A helical minibinder on the surface of HapK

The binder covers a patch of the bacterial REDY-like protein HapK where helices lie against beta strands. The middle of this surface is largely hydrophobic, with aspartates, a lysine and other polar residues around it. All structures and outcomes here are model predictions, and experiments could show different effects on binding.

Target sequence: MQRVFVMYKLKPGVSMDDYRKWSQEVDQKITPHQPGVKSFKVFEIKGAEKGTPPYQIVEDIEVESWEAWQKVVDGEGMKKVITEWNNYGDADTLIAVYGDQIEPI

Starting binder, 68 residues: SKREEAKKLIKELEKEIEKLKKAGETEKAKIVEEEVEKLKRLLKRAEGPYMQAILLSAAQQALKFARQ

Here is the predicted structure of the unmutated complex.
């Protein structure tokens, strides 16, 4: 099991309300059901300890492996999500990272 | 690969820009030019599958817009 974290801002002029609706009605109905995806959680960032938060959305994705996630993103099952995401997300700001949980004792 | 497909679409977009300029559609040509510059920036950093999929989708959308 690995975790993927995807972080980004919305495009200038895109409302959080419109994004939230799209996330709930489209992204979260498709992405969690893709092969090798174990959970898919999307967070609206409300603030930072200081200043303006560097990102507005954080996605927390539990996957069987980074390789499985790469296949999901390349797959036909994600084509609608990727296409429509470009209406909302600012690709210039997108960061994707992955890793293993440091397990508790 | 999706990266190579996106490169091809960017070249097609550059041809569409010239067609728009010759047709006198200068405002639409400017919009497409700005999108091409954005796609070129994305191309430079599209090393992983997620960014490559986003890049290809954005290039396809831009080309559809340019051709209307």
């Amino acid at each position: 099991m690995q975790r993927v974290f995807v972080m980004y801002k919305l495009k200038p002029g895109v409302s959080m309300d419109d994004y939230r609706k799209w996330s709930q009605e489209v992204d979260q109905k498709i992405t969690p059901h893709q092969p090798g995806v174990k959970s898919f959680k999307v967070f609206e960032i409300k603030g930072a300890e200081k200043g303006t938060p560097p990102y507005q959305i954080v996605e927390d994705i539990e996957v069987e492996s980074w390789e499985a996630w790469q296949k999901v993103v390349d797959g036909e099952g994600m084509k609608k999500v990727i296409t429509e995401w470009n209406n909302y997300g600012d690709a210039d700001t997108l960061i994707a990272v992955y890793g293993d949980q440091i397990e508790p004792i | 690969s999706k990266r190579e497909e996106a490169k091809k679409l960017i070249k097609e977009l550059e041809k569409e820009i010239e067609k728009l300029k010759k047709a006198g559609e200068t405002e639409k040509a400017k919009i497409v030019e700005e999108e091409v510059e954005k796609l070129k920036r994305l191309l430079k950093r599209a090393e992983g599958p997620y960014m490559q999929a986003i890049l290809l989708s954005a290039a396809q959308q831009a080309l559809k817009f340019a051709r209307q």

The binder's third helix supplies most of the packing, with Pro49 against the target's Gln70, Tyr50 among Val6, Val73 and Leu94, Met51 on Leu94, Ala53 on Ile82 and Ile54 on Trp85. From the second helix, Leu42 rests on the target's Ala91, Arg41 pairs with Asp92, and Arg45 hydrogen-bonds to the backbone of Ala91 and Leu94. Lys2, in the first helix, engages both the side chain and the backbone of the target's Asp74.

The first step, Y50L, ranks far better than the start and becomes the running best. Leucine meets the same target residues as the tyrosine, Val6, Val73 and Leu94, while the binder's Pro49 picks up the target's Trp66. Since position 50 keeps its partners, the gain probably reflects fit, with a compact aliphatic group suiting this hydrophobic site better than a long ring with a hydroxyl.

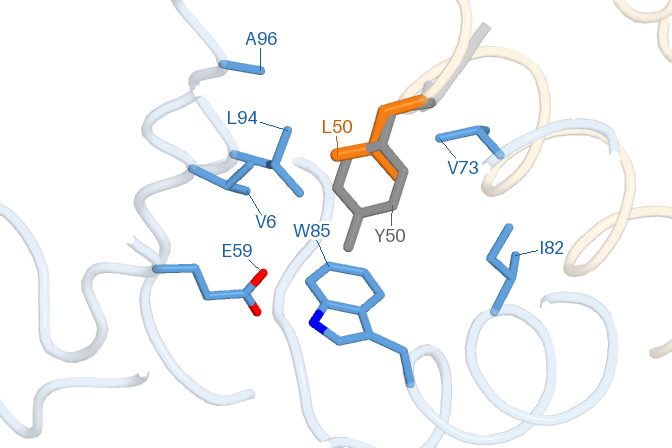
Y50L near the target's Val6, Val73 and Leu94, with the old side chain gray, the new one orange and target residues blue. Dashes in these pictures mark polar contacts in a single prediction; the description keeps to bonds found in a majority of the models.

Next, S57Y ranks better and is carried forward. The serine, in the third helix, only grazes the target, whereas tyrosine lies against its Lys79, Ile82 and Thr83. Among other shifts, the binder's Ile54 gains Ile82 and Pro49 leaves Trp66. The ring likely covers surface that serine is too short to reach.

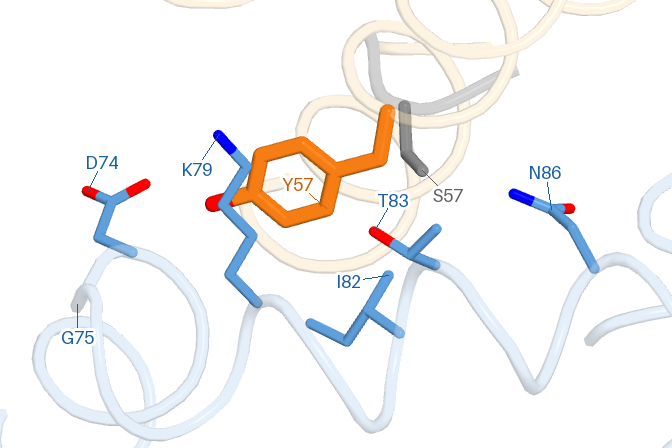
S57Y beside the target's Lys79, Ile82 and Thr83.

With L50S and I54K together, the design ranks far worse and is dropped. No reliable binding arrangement is predicted, so there are no new contacts to read. The old side chains cover the target's Val6, Val73, Leu94, Ile82 and Trp85, and polar replacements presumably suit that greasy surface poorly, though neither mutation can be blamed alone.

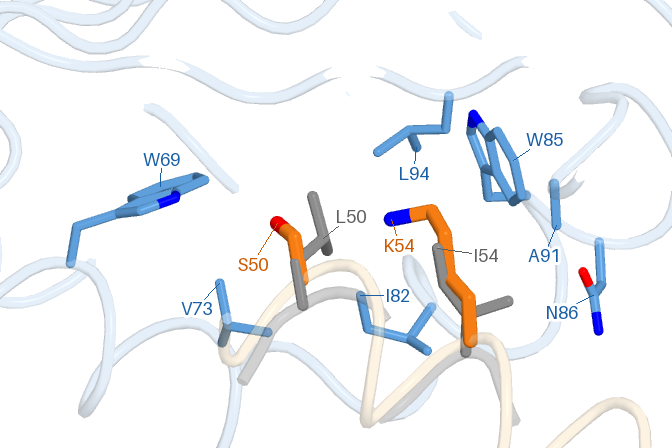
L50S and I54K with the target's Val73, Ile82, Trp85 and Leu94.

L50Y, which restores the original tyrosine, ranks far worse than the running best. The ring keeps the target's Val6, Val73 and Leu94 and even adds Ile82. Touching more residues apparently does not mean fitting better, and leucine stays.

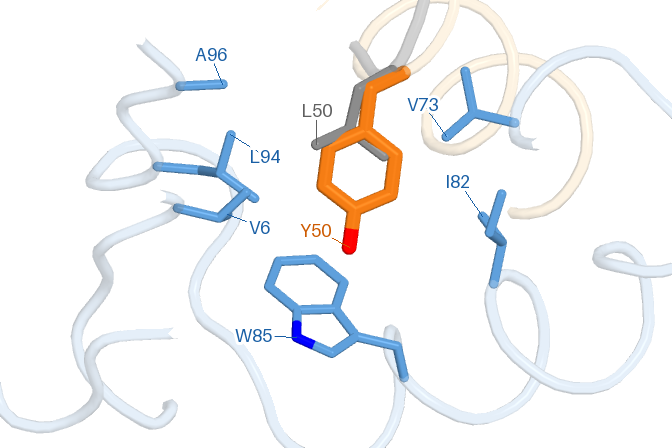
L50Y among the target's Val6, Val73, Ile82 and Leu94.

The pair K2S and L42M also ranks far worse. Serine gives up the salt bridge and backbone hydrogen bond to the target's Asp74, while methionine rests on Ala91 much as leucine does. The lost lysine is the likelier cause, but this step does not separate the two.

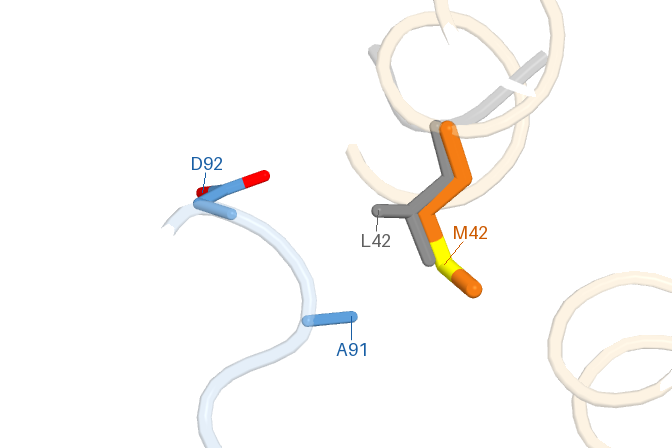
L42M next to the target's Ala91 and Asp92.

R41G leaves the ranking about the same, and the running best keeps its arginine. Glycine forfeits the salt bridge to the target's Asp92 and makes no lasting contact of its own. That ion pair seems to contribute little, as is common when water competes for both charges.

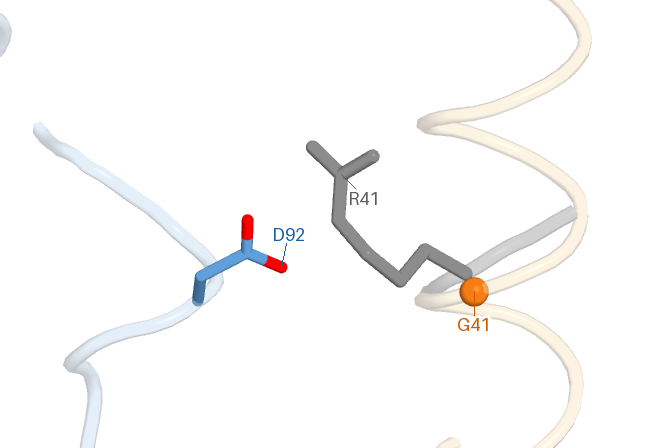
R41G opposite the target's Asp92.

Y57I ranks far worse. Isoleucine still meets the target's Ile82 and Thr83 but misses Lys79. The binder's Ile54 also loses Ile82 and its backbone hydrogen bond to Asn86, and Lys2 loses its hydrogen bond to Asp74. Hydrophobicity alone seems insufficient at position 57, where the ring's reach and flat face may matter.

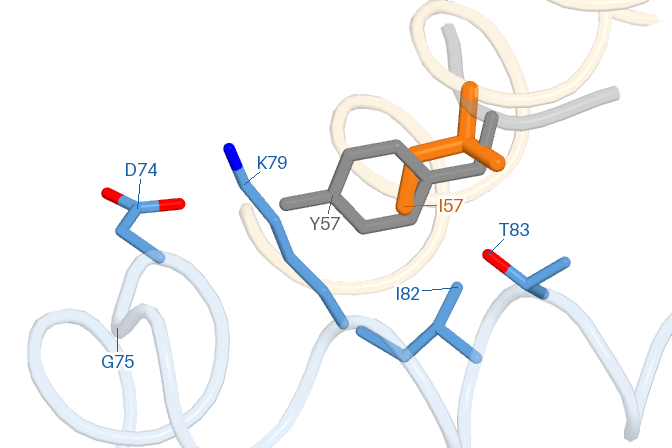
Y57I with the target's Lys79, Ile82 and Thr83.

After K2I, the design again ranks far worse. Isoleucine can form neither the salt bridge nor the hydrogen bond that lysine makes with the target's Asp74, and it hardly reaches that residue. Because this mutation comes alone, it is good evidence that Lys2 matters.

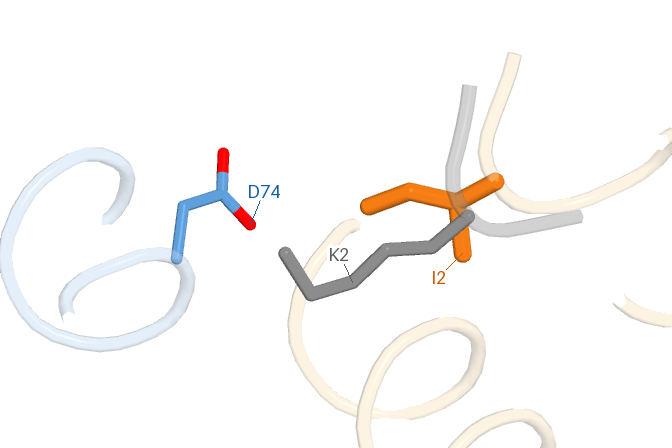
K2I facing the target's Asp74.

K38S and Q60E together rank better, and both join the running best. Position 38, in the second helix, has no stable target contact before or after. At position 60, a hydrogen bond to the target's Lys79 becomes a salt bridge. Charge pairing beside the binder's Tyr57 is a plausible explanation, although an indirect contribution from K38S cannot be excluded.

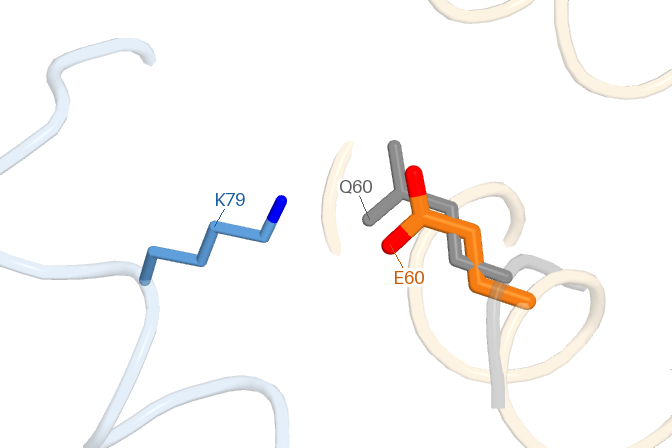
Q60E alongside the target's Lys79.

Against this new running best, Y57A ranks far worse. Alanine leaves the target's Lys79 and only brushes Ile82, Thr83 and Asn86, and the binder's Ile54 loses Ile82. Gln61 regains a hydrogen bond to the target's Thr83 backbone, which evidently does not make up for the ring.

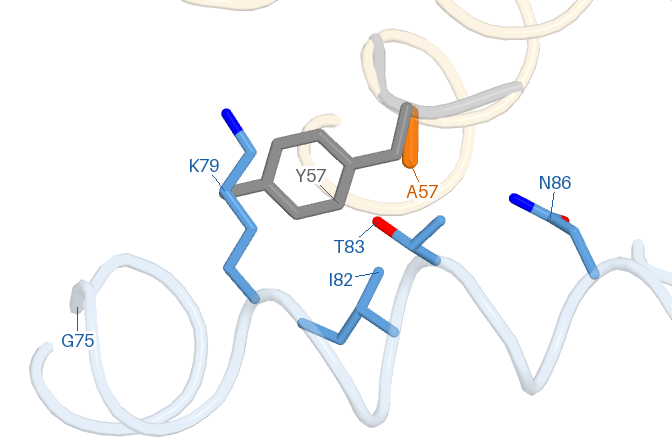
Y57A near the target's Lys79, Ile82, Thr83 and Asn86.

With Q61N the ranking is essentially unchanged, and glutamine is retained. The shorter asparagine nearly loses touch with the target's Thr83, suggesting that this contact carries little weight.

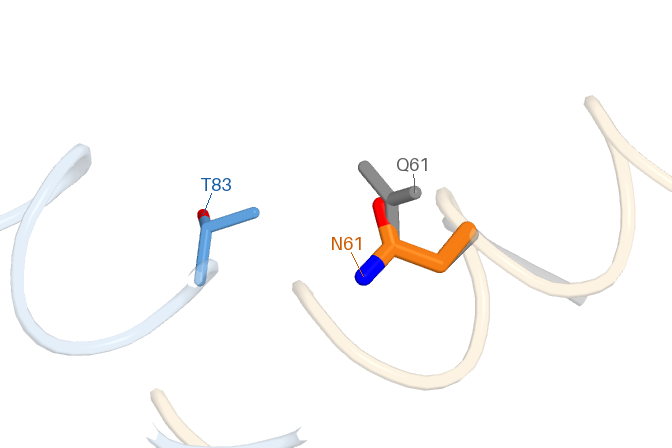
Q61N beside the target's Thr83.

L50Y returns, now alongside Ser38 and Glu60, and ranks worse. Tyrosine once more adds the target's Ile82 to Val6, Val73 and Leu94. The penalty is smaller this time, but leucine is preferred in every comparison, probably for its shape, since no lost contact accounts for it.

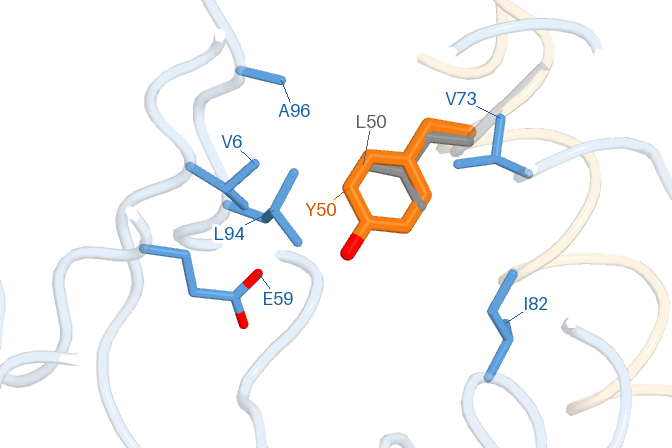
L50Y with the target's Val6, Glu59, Val73, Ile82 and Leu94.

L42D ranks far worse. A leucine that covers the target's Ala91 and Asp92 gives way to a negative charge close to Asp92, and the binder's Arg45 loses its hydrogen bonds to the backbone of Ala91 and Leu94. Repulsion probably unsettles this edge of the interface.

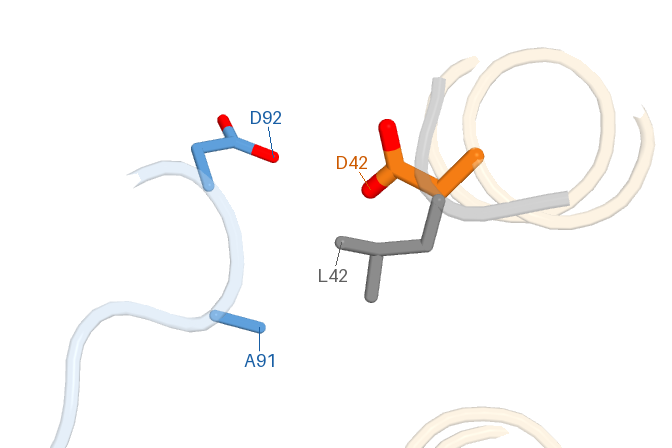
L42D by the target's Ala91 and Asp92.

The next step, A53R, ranks far worse too. Alanine touches only the target's Ile82, while arginine adds Val73 and forms a salt bridge and a backbone hydrogen bond with Asp74. The binder's Lys2 loses exactly those two interactions. The arginine thus appears to displace an existing partner, and its bulk may also crowd the site.

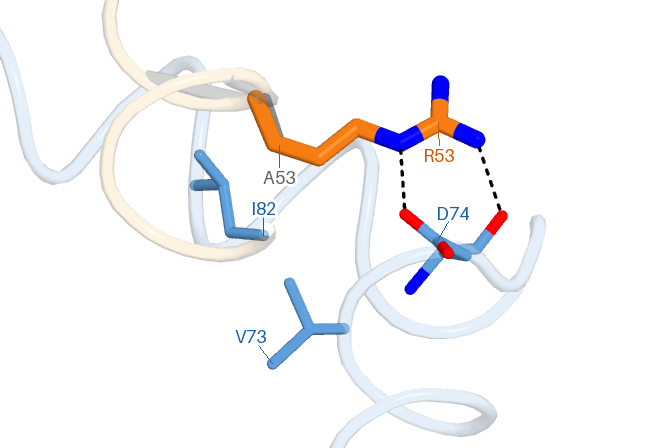
A53R among the target's Val73, Asp74 and Ile82.

Combining L42H with A53Y gives a design that ranks far worse. Histidine hydrogen-bonds to the target's Asp92 but leaves Ala91, and the salt bridge with Asp92 passes from the binder's Arg41 to Arg45. Tyrosine reaches the target's Val73 and hydrogen-bonds to Asp74, and Lys2 again loses its bonds there. The echo of A53R suggests that bulk at position 53 is costly, though the histidine may share the blame.

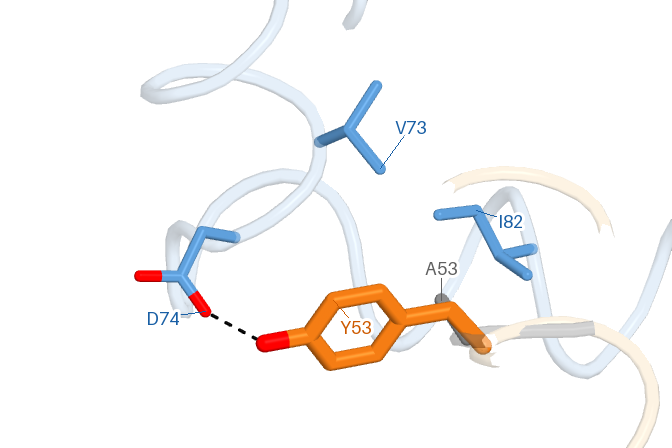
A53Y with the target's Val73, Asp74 and Ile82.

K2N with Y57D ranks worse. Asparagine hydrogen-bonds to the target's Asp74 but cannot pair with its charge. Aspartate meets the target's Ile82 and hydrogen-bonds to Thr83 while giving up Lys79. The central packing also thins, as the binder's Leu50 loses Val73 and both Ala53 and Ile54 lose Ile82. The new hydrogen bonds seem a poor exchange, but each mutation's share is unknown.

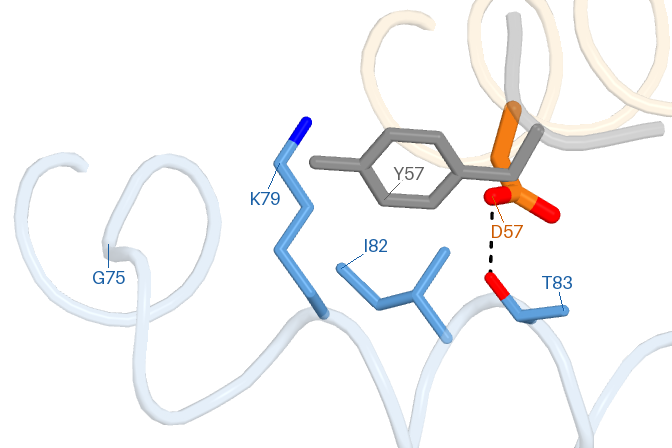
Y57D near the target's Lys79, Ile82 and Thr83.

R45P and Y57E together rank far worse. Proline abandons the hydrogen bonds to the target's Ala91 and Leu94 backbone and may distort the second helix. Glutamate keeps contact with the target's Lys79 and Ile82 and hydrogen-bonds to Thr83, while the binder's Lys2 loses its hydrogen bond to Asp74. Either mutation could be responsible.

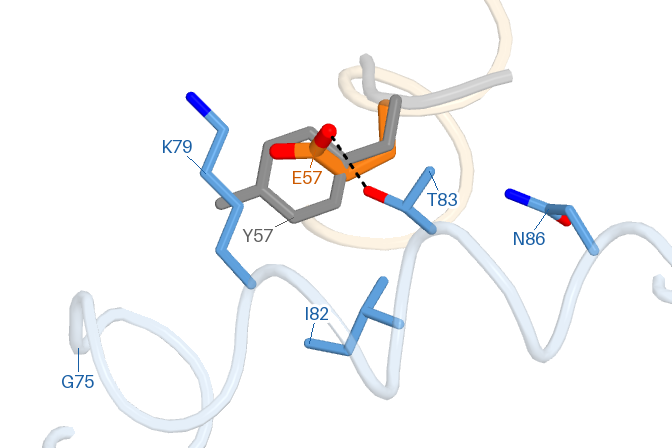
Y57E beside the target's Lys79, Ile82 and Thr83.

The best design overall carries K38S, Y50L, S57Y and Q60E. It ranks far better than the start, and its interface is predicted with confidence.

Final binder sequence: SKREEAKKLIKELEKEIEKLKKAGETEKAKIVEEEVESLKRLLKRAEGPLMQAILLYAAEQALKFARQ

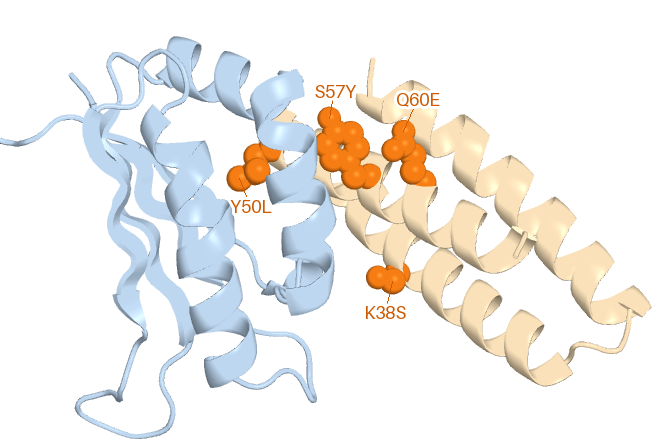
The final complex, with the target pale blue, the binder pale orange and side chains that differ from the start as orange spheres.

On this face of HapK, the predictions favor a closely fitted hydrophobic center on the binder's third helix. That means leucine rather than tyrosine at position 50, against the target's Val6, Val73 and Leu94, and tyrosine at 57, across Lys79, Ile82 and Thr83. Position 53 does best as a small alanine, and 54 probably needs to stay hydrophobic, although it changes only as part of a pair.

Around that center, the favored binder has Lys2 on the target's Asp74, Leu42 on Ala91 and, with less direct support, Arg45 on the target's backbone and Glu60 opposite Lys79. Binder positions 41 and 61 tolerate the smaller residues tried. The predictions argue against polar residues in the hydrophobic center, a smaller side chain at 57, a negative charge beside the target's Asp92, and anything that removes or displaces Lys2, even when it brings new contacts of its own.